# Reading a Minibinder Interface, One Mutant at a Time

Our target today is the UPF0310 protein SAMN05444679_12085 from Pseudomonadota, possibly just one domain of it. Our binder is a 64-residue, three-helix minibinder.

Target: MNRRNWIAIASAEHARRGRDHAGLGFMQVGHGKLAPLRRLAPGDRVAYYAPATVLHGTDKLQSFVSIGVVQKGEPYEADMGGGFVAWRRDVGYVAAQEAPILPLIDHLDFVEDPKRWGYKLRFGLLEVSDHDIHLIAGAMNASIRALDL

Starting binder: MELGPNATPRSVRLLKRELRRILRIAEERDEGLDRFLDRIEAAARRYGIYDDAAMDLAMQLADE

Predicted starting complex, target first:
Amino acid sequence: MNRRNWIAIASAEHARRGRDHAGLGFMQVGHGKLAPLRRLAPGDRVAYYAPATVLHGTDKLQSFVSIGVVQKGEPYEADMGGGFVAWRRDVGYVAAQEAPILPLIDHLDFVEDPKRWGYKLRFGLLEVSDHDIHLIAGAMNASIRALDL
Amino acid sequence: MELGPNATPRSVRLLKRELRRILRIAEERDEGLDRFLDRIEAAARRYGIYDDAAMDLAMQLADE
């Protein structure tokens, strides 16, 4: 019953790949690591924040690009090719519009100092309040019912 | 909390000093998360501390 909410961080390219995956969507965190994925539980909500369009990109996309619900199952390994393996969880992404974070900065609970709004996001996975996930879902025009909010 | 196979009071203290430097540099340079995380992971390995434990320590230090 105590469902949690998360912001995950990746380039838009990577997050969109998980969102647009044929079949059930997926998520990866921190270079495809297992340990962060163990913090999540089925039913948790995840919104993906993309600081830039591509990995190491210099553009300031600074937008949420997907939002969904963590699905049943444990983290699993996925073969990325060339012998590289990354850990994933399945996510049921909902219909949503990509939305910039900047208009939300003054309203997000996790932002304690507006002058330093981005430092927590640098860690790649951040637990956020029910208030924050509602705000993000609203900005993305995502169904509150589909997120079980 | 299991910090790592080689964690000692000294190695943890040295890691925290390094993590404070990493946090300061990331803020001063507006460093991207990939380089930031790479620096934390490299520091963790240098001092024999698990990546997860180093991430938790860095987050705690960032909140100070």

Every structure and every verdict on binding here is computed; none is measured in an experiment.

Let's look at the site. The target offers a run of basic and aromatic residues, with Arg116, Tyr119, Arg122 and Phe123 prominent. In the starting model, binder residues Glu27, Asp30 and Glu31 sit near Arg122, at the end of helix 1 and in the loop after it. Phe36 on helix 2 covers Arg122 and Phe123, while Ala58 and Met59 on helix 3 also meet Phe123. Each mutant is compared with the incumbent, the best design so far.

## 1. Phe36→Gln

We begin on helix 2, where the binder's Phe36 lies against target residues Arg122 and Phe123. The mutation swaps its aromatic ring for a polar amide.

Mutant Phe36→Gln, scored against the target: a predicted loss in affinity. The incumbent stays. The model no longer settles on a reliable placement, so there are no new contacts to read. Glutamine probably makes a poorer partner for the ring of Phe123.

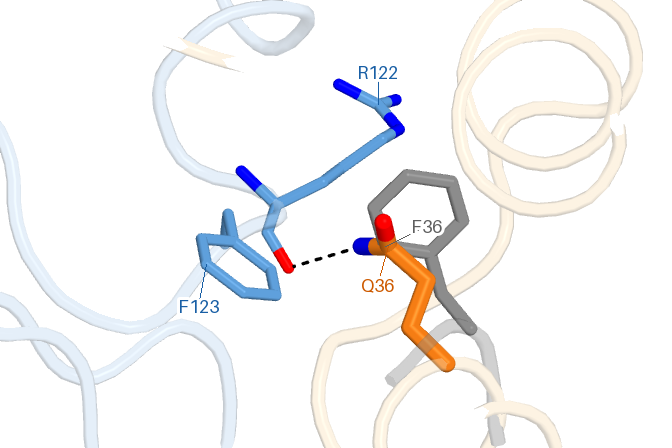
Close-up of Phe36→Gln, with the old side chain gray, the new one orange, and target residues Arg122 and Phe123 blue. In every panel, a dashed line is a polar contact in that particular model; some don't hold up in repeat predictions, and the text doesn't count them.

## 2. Ala26→Asn with Asp30→Glu

Two mutations arrive together. Ala26, on helix 1, rests against the target's Arg122; Asp30, in the following loop, forms a salt bridge with that same arginine.

Modeling suggests that, upon Ala26→Asn and Asp30→Glu, the binder loses a great deal of affinity for the target. The incumbent stays. Again the placement is unreliable. Glutamate keeps the negative charge, so charge alone doesn't account for the loss; extra size at either position may matter, but the pair can't be separated.

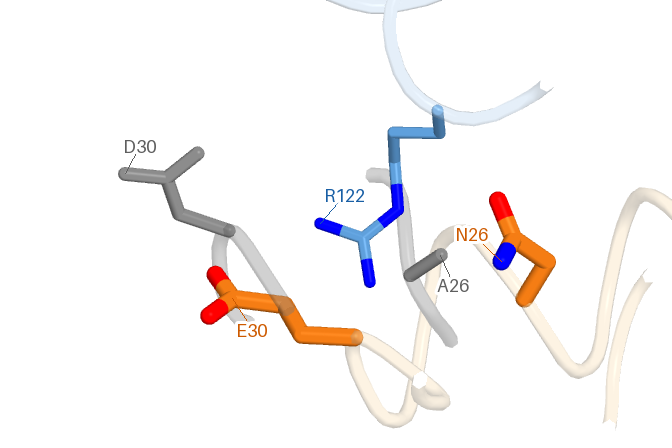
Close-up of Ala26→Asn and Asp30→Glu beside target residue Arg122.

## 3. Met59→Arg

Now to helix 3. Met59 packs against the target's Phe123, and the mutation replaces it with a longer, positively charged side chain.

Here's what Met59→Arg does to this binder, by prediction: it raises affinity. This mutant becomes the incumbent. Arg59 still covers Phe123, and the binder's Met55 now reaches that ring too. Yet Arg59 also sits near the target's Arg39, a like charge that should not help. The added Phe123 contact may outweigh it.

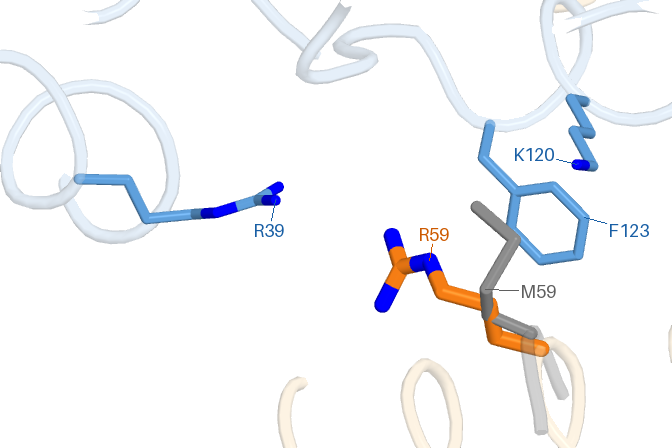
Close-up of Met59→Arg with target residues Arg39, Lys120 and Phe123.

## 4. Arg59→Glu

We stay at the same position and reverse the charge. In the incumbent, Arg59 packs on the target's Phe123 with Arg39 close by.

The Arg59→Glu mutant's engagement with the target likely fades. The incumbent stays. Glu59 still touches Phe123, but no salt bridge to Arg39 appears. Elsewhere, the binder's Ala58 loses Phe123 and Asp63 loses its hydrogen bond to Tyr119. Those losses, rather than charge, may explain the result.

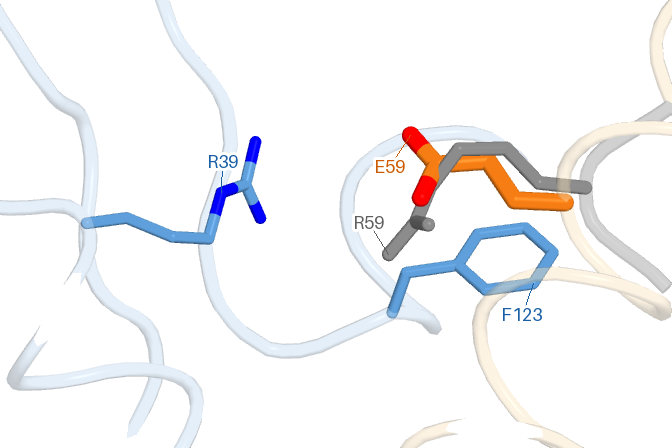
Close-up of Arg59→Glu with target residues Arg39 and Phe123.

## 5. Leu33→Pro

Back to helix 2, near its start. Leu33 packs on the target's Ile9 and Arg122, and the mutation installs a rigid proline.

Mutant Leu33→Pro, scored against the target: a predicted gain in affinity. It becomes the incumbent. Pro33 touches the same two residues, so the contacts don't explain the gain. Proline's rigidity may suit the beginning of this helix, but that's only an inference.

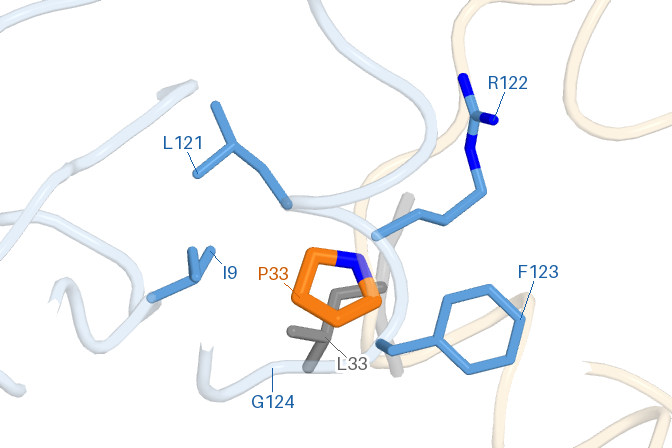
Close-up of Leu33→Pro with target residues Ile9, Leu121, Arg122, Phe123 and Gly124.

## 6. Glu27→Asp with Arg59→Met

One mutation shortens an acid on helix 1: Glu27 forms a salt bridge with the target's Arg122. The other returns position 59 to methionine, replacing the Arg59 that packs on Phe123 near Arg39.

Modeling suggests that, upon Glu27→Asp and Arg59→Met, the binder loses affinity for the target. The incumbent stays. Asp27 bridges both Arg116 and Arg122, and Met59 keeps Phe123, so the direct contacts look sound. Asp63 does drift near the target's Glu112, an unfavorable pairing of like charges that may contribute.

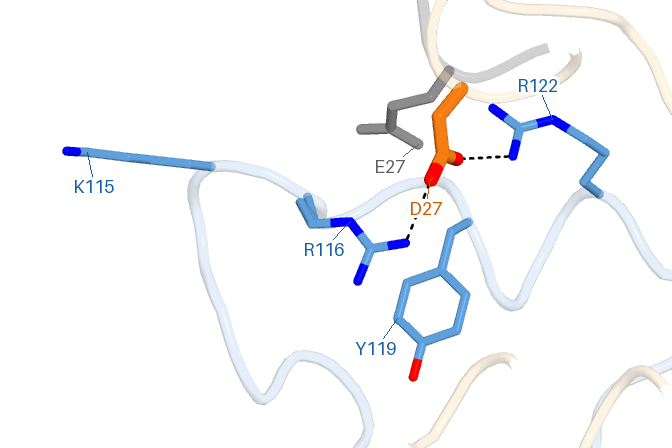
Close-up of Glu27→Asp with target residues Lys115, Arg116, Tyr119 and Arg122.

## 7. Asp34→Glu with Leu37→Val

Both mutations lie on helix 2. Asp34 hydrogen-bonds to the target's His31 and packs on His31 and Leu55. Leu37 only grazes Gly30, Arg122 and Phe123.

Here's what Asp34→Glu and Leu37→Val do to this binder, by prediction: they raise affinity. The double mutant becomes the incumbent. Glu34 keeps all its predecessor's contacts, while Val37 packs more firmly on Phe123. The smaller side chain may fit better there, though we can't divide the credit.

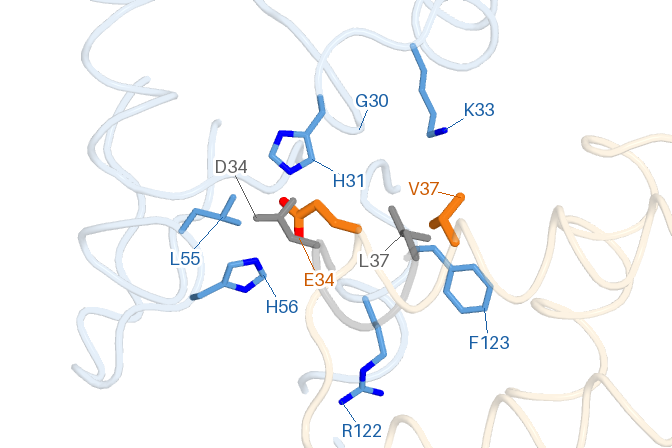
Close-up of Asp34→Glu and Leu37→Val with target residues Gly30, His31, Lys33, Leu55, His56, Arg122 and Phe123.

## 8. Glu27→Asn with Val37→Lys and Ile40→Val

Three mutations now. Glu27 holds its salt bridge to the target's Arg122, Val37 packs on Phe123, and Ile40 merely brushes Phe123.

The Glu27→Asn, Val37→Lys, Ile40→Val mutant's engagement with the target likely intensifies. It becomes the incumbent, and the binder shifts its pose. The Asn27 side chain hydrogen-bonds to the backbone of Lys115 and Gly118, and packs on Arg116, Gly118 and Tyr119. Lys37 and Val40 make no steady target contact.

Elsewhere, Leu23 reaches Tyr119, the backbone of Ala26 hydrogen-bonds to Arg122, and Asp30 hydrogen-bonds to Tyr49. The binder gives up Pro33's contact with Arg122 and Glu41's salt bridge to Lys33, while Arg59 moves clear of Arg39. Asparagine's small polar side chain seems well suited to exposed backbone, but the gain belongs to all three mutations.

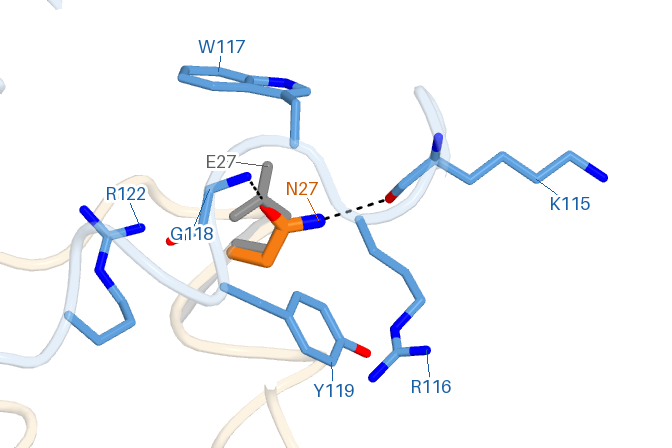
Close-up of Glu27→Asn, the old binder laid onto the new pose, with target residues Lys115, Arg116, Trp117, Gly118, Tyr119 and Arg122.

## 9. Arg24→Ala with Phe36→Trp

Arg24, on helix 1, just grazes the target's Tyr119. Phe36 still packs on Arg122 and Phe123; its mutation keeps an aromatic side chain but enlarges it.

Mutant Arg24→Ala, Phe36→Trp, scored against the target: a large predicted loss in affinity. The incumbent stays. No dependable placement emerges. Tryptophan may be too bulky for this spot, but the loss of Arg24 is tangled up in the same result.

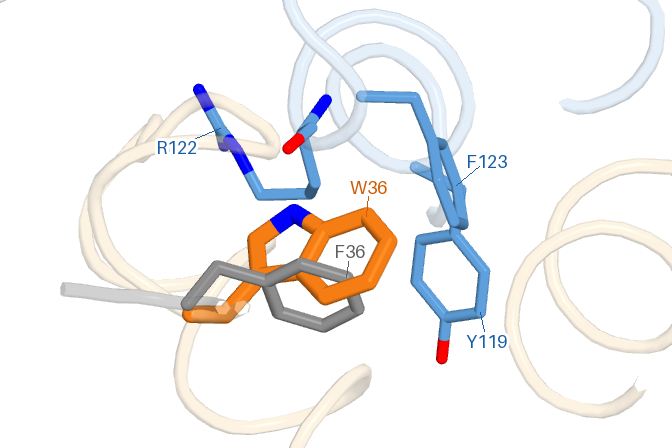
Close-up of Phe36→Trp, the mutant laid onto the earlier design's pose, with target residues Tyr119, Arg122 and Phe123.

## 10. Ala26→Leu with Phe36→Leu

Ala26 packs on the target's Arg122 and bonds to it through its backbone. Phe36 covers Arg122 and Phe123. Both positions now become leucine.

Modeling suggests that, upon Ala26→Leu and Phe36→Leu, the binder loses affinity for the target. The incumbent stays. Leu26 keeps the backbone hydrogen bond but not the packing; Leu36 keeps both neighbors, and Pro33 regains Arg122. Leucine has no aromatic ring to offer Phe123, which may be part of the cost.

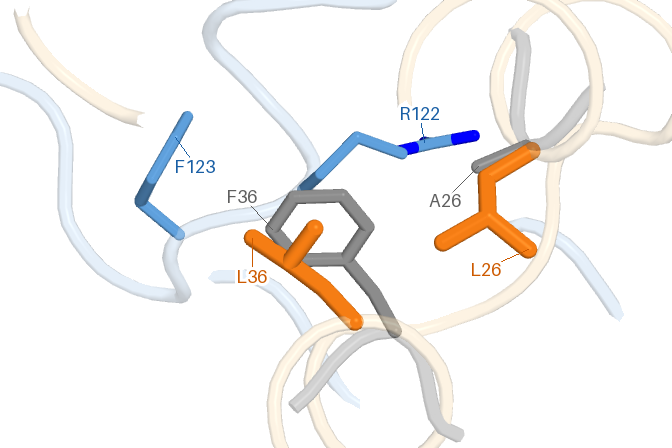
Close-up of Phe36→Leu and Ala26→Leu with target residues Arg122 and Phe123.

## 11. Asp30→Ala with Ala58→Ile

Since the pose shift, Asp30 is busy: it hydrogen-bonds to the target's Tyr49 and Gln62, packs on Tyr49 and Pro51, and forms a salt bridge with Arg122. Ala58, on helix 3, packs on Phe123.

Here's what Asp30→Ala and Ala58→Ile do to this binder, by prediction: they lower affinity sharply. The incumbent stays. Ala30 touches only Gln62, whereas Ile58 keeps Phe123. Pro33 gains Arg122, and Asn27 loses Arg116. Losing the acid's charge is a likely contributor, though Ile58 isn't cleared.

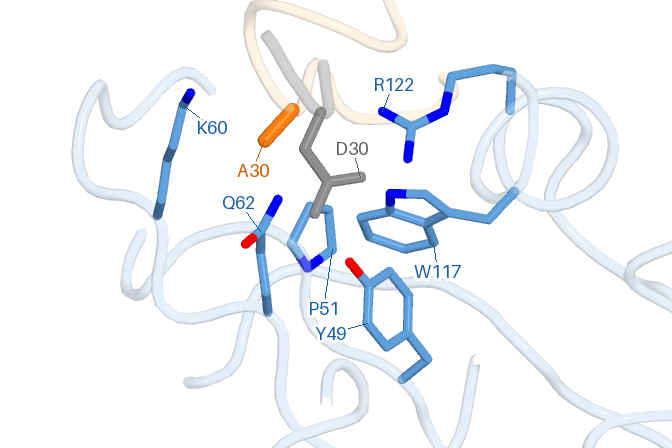
Close-up of Asp30→Ala with target residues Tyr49, Pro51, Lys60, Gln62, Trp117 and Arg122.

## 12. Asn27→Gln with Phe36→Ala

Asn27 hydrogen-bonds to the backbone of the target's Lys115 and Gly118 while packing on Arg116, Gly118 and Tyr119. Phe36 covers Arg122 and Phe123. One mutation lengthens the amide; the other strips away the ring.

The Asn27→Gln, Phe36→Ala mutant's engagement with the target likely fades badly. The incumbent stays. The placement is too uncertain to interpret. Alanine leaves little to cover Phe123, but glutamine's share of the loss remains unknown.

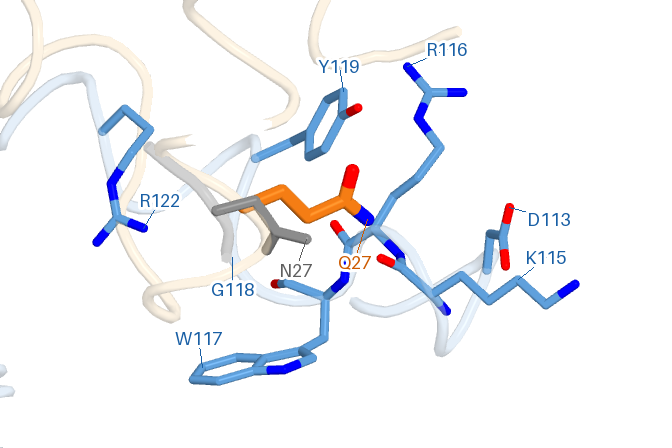
Close-up of Asn27→Gln, the mutant laid onto the earlier design's pose, with target residues Asp113, Lys115, Arg116, Trp117, Gly118, Tyr119 and Arg122.

## 13. Asp63→Tyr

Near the end of helix 3, Asp63 makes only glancing contact with the target's Lys120. The mutation trades its charge for an aromatic ring.

Mutant Asp63→Tyr, scored against the target: no predicted change in affinity. The incumbent stays. Tyr63 packs on Lys120, but losing the acid's opposite charge may offset that.

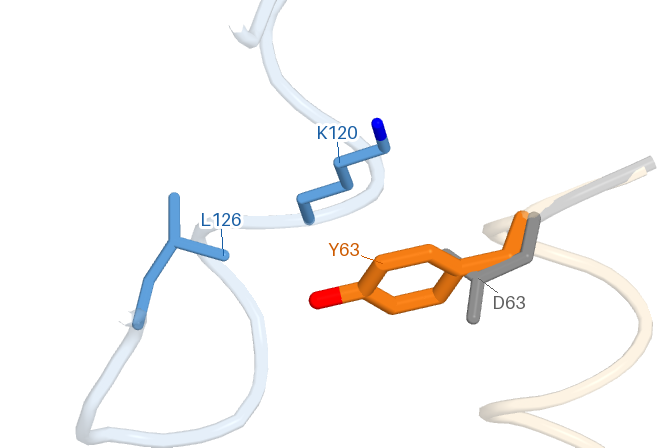
Close-up of Asp63→Tyr with target residues Lys120 and Leu126.

## 14. Glu31→Gln with Phe36→Ala and Glu64→Asn

Glu31 and Glu64 use their backbones to hydrogen-bond to the target's Arg122 and Arg116, respectively. Phe36 again covers Arg122 and Phe123.

Modeling suggests that, upon Glu31→Gln, Phe36→Ala and Glu64→Asn, the binder loses much of its affinity for the target. The incumbent stays. No trustworthy pose remains. Removing the aromatic ring is a plausible cause, but three mutations share the blame.

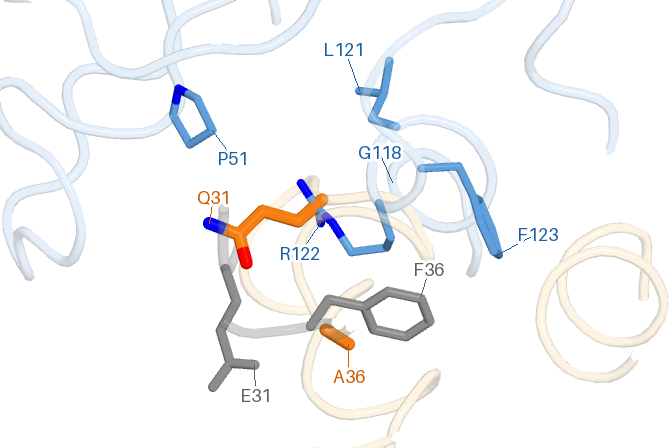
Close-up of Phe36→Ala and Glu31→Gln, the mutant laid onto the earlier design's pose, with target residues Pro51, Gly118, Leu121, Arg122 and Phe123.

## 15. Asp30→Tyr

Asp30 returns, this time alone. It holds Arg122 by a salt bridge, hydrogen-bonds to Tyr49 and Gln62, and packs on Tyr49 and Pro51, all on the target.

Here's what Asp30→Tyr does to this binder, by prediction: it lowers affinity sharply. The incumbent stays. Tyr30 packs on Lys60, Gln62 and Trp117 instead. Pro33 gains Arg122, while Asn27 loses Gly118. New packing apparently doesn't repay the loss of a small, charged side chain.

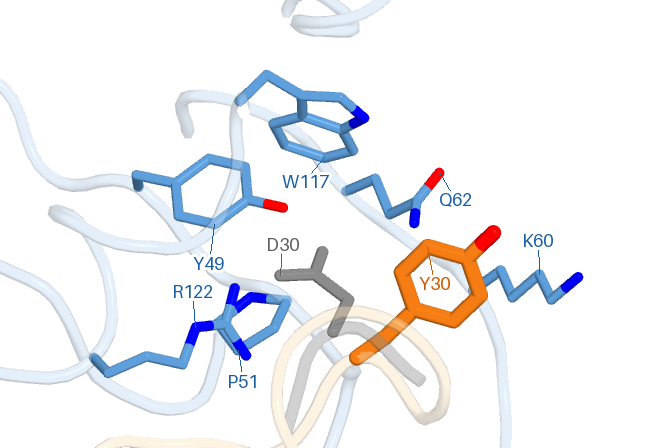
Close-up of Asp30→Tyr with target residues Tyr49, Pro51, Lys60, Gln62, Trp117 and Arg122.

## 16. Glu31→Leu

Next door in the loop, Glu31 touches the target's Arg122 through a backbone hydrogen bond. The mutation removes its charge.

The Glu31→Leu mutant's engagement with the target likely remains steady. The incumbent stays. Leu31 keeps the backbone bond, and Pro33 gains Arg122. The side chain's charge seems to matter little here.

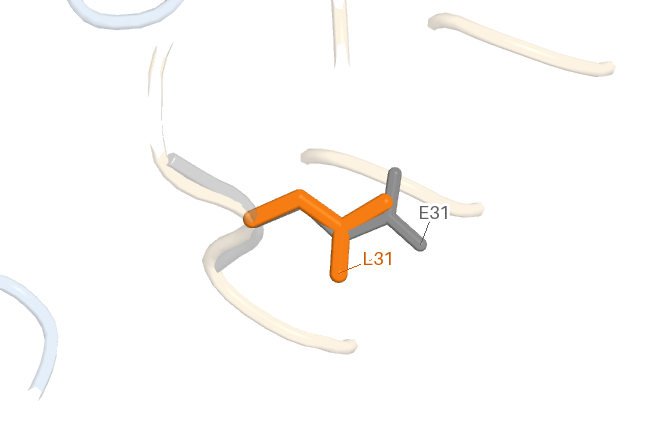
Close-up of Glu31→Leu, with no target residue close enough to be drawn.

## 17. Arg20→Lys

On helix 1, Arg20 barely reaches the target's Tyr119. The mutation preserves its positive charge.

Mutant Arg20→Lys, scored against the target: no predicted change in affinity. The incumbent stays. Lys20 has no steady target contact, so little seems to be at stake.

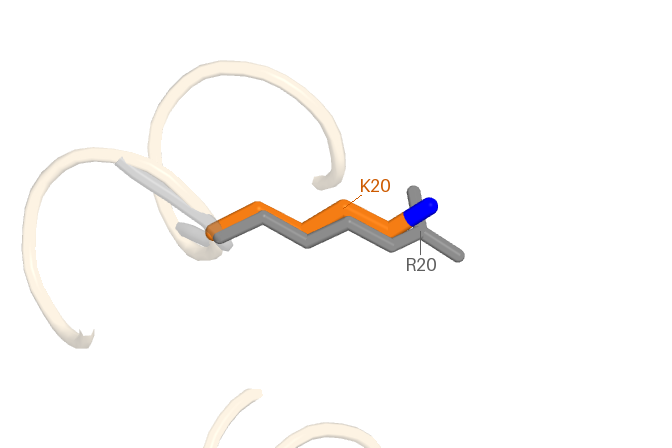
Close-up of Arg20→Lys, with no target residue close enough to be drawn.

## 18. Asp63→Trp

We revisit Asp63 and its faint contact with the target's Lys120, now with a larger aromatic replacement.

Modeling suggests that, upon Asp63→Trp, the binder retains its affinity for the target. The incumbent stays. Trp63 packs on Lys120, Phe123 and Leu126, but Glu64 loses its backbone bond to Arg116 and Arg59 again sits near Arg39. These changes may cancel out.

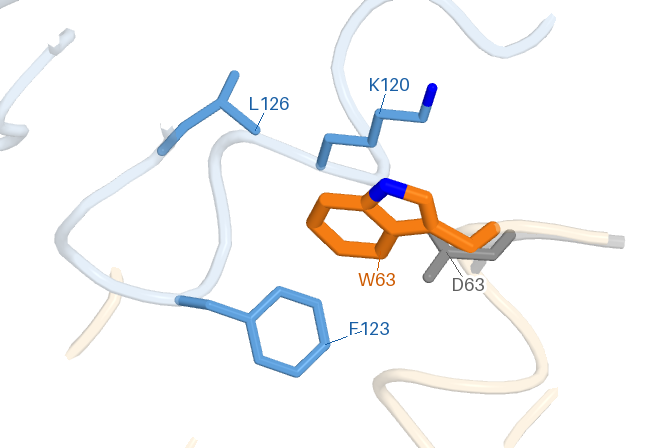
Close-up of Asp63→Trp with target residues Lys120, Phe123 and Leu126.

## The final design

The best design is the mutant that brought in Asn27, Lys37 and Val40, together with the earlier Arg59, Pro33 and Glu34. Its predicted affinity is far stronger than the starting design's.

Final binder: MELGPNATPRSVRLLKRELRRILRIANERDEGPERFKDRVEAAARRYGIYDDAAMDLARQLADE

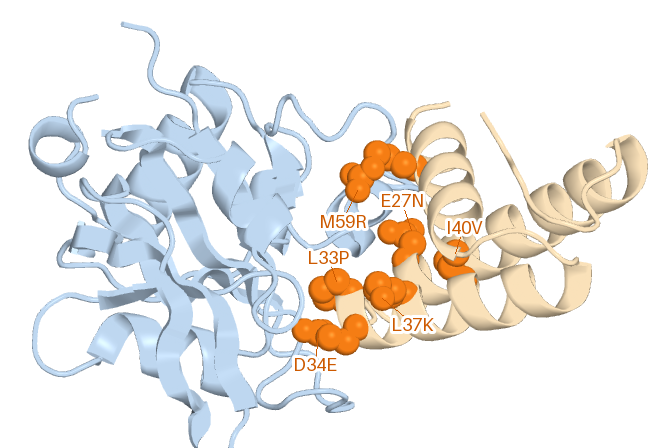
The whole final complex, with the target pale blue, the binder pale orange, and side chains that differ from the start shown as orange spheres.

## What this target wants from a binder

The predictions favor an aromatic residue of phenylalanine's size at position 36, over the target's Arg122 and Phe123. Glutamine alone is predicted to weaken binding there; tryptophan, leucine and alanine also fare worse in the modeling, though always with companion mutations.

At position 30, the predictions favor a short acid facing Arg122, Tyr49 and Gln62. Tyrosine alone is severely unfavorable, and glutamate and alanine appear only in losing combinations. At position 27, asparagine seems to suit the exposed backbone of Lys115 and Gly118, but its benefit is never isolated.

Position 59 favors arginine over the original methionine and over glutamate, even though the contacts only partly say why. Proline is favored over leucine at position 33. Small alanines at 26 and 58 appear to serve well; larger replacements accompany predicted losses, but never alone.

Positions 20, 31 and 63 tolerate the single changes tried, so they may offer room for other design goals. The main things to avoid, as the predictions have it, are losing the ring at 36 or the compact acid at 30, and assuming that more packing always brings a predicted gain in affinity.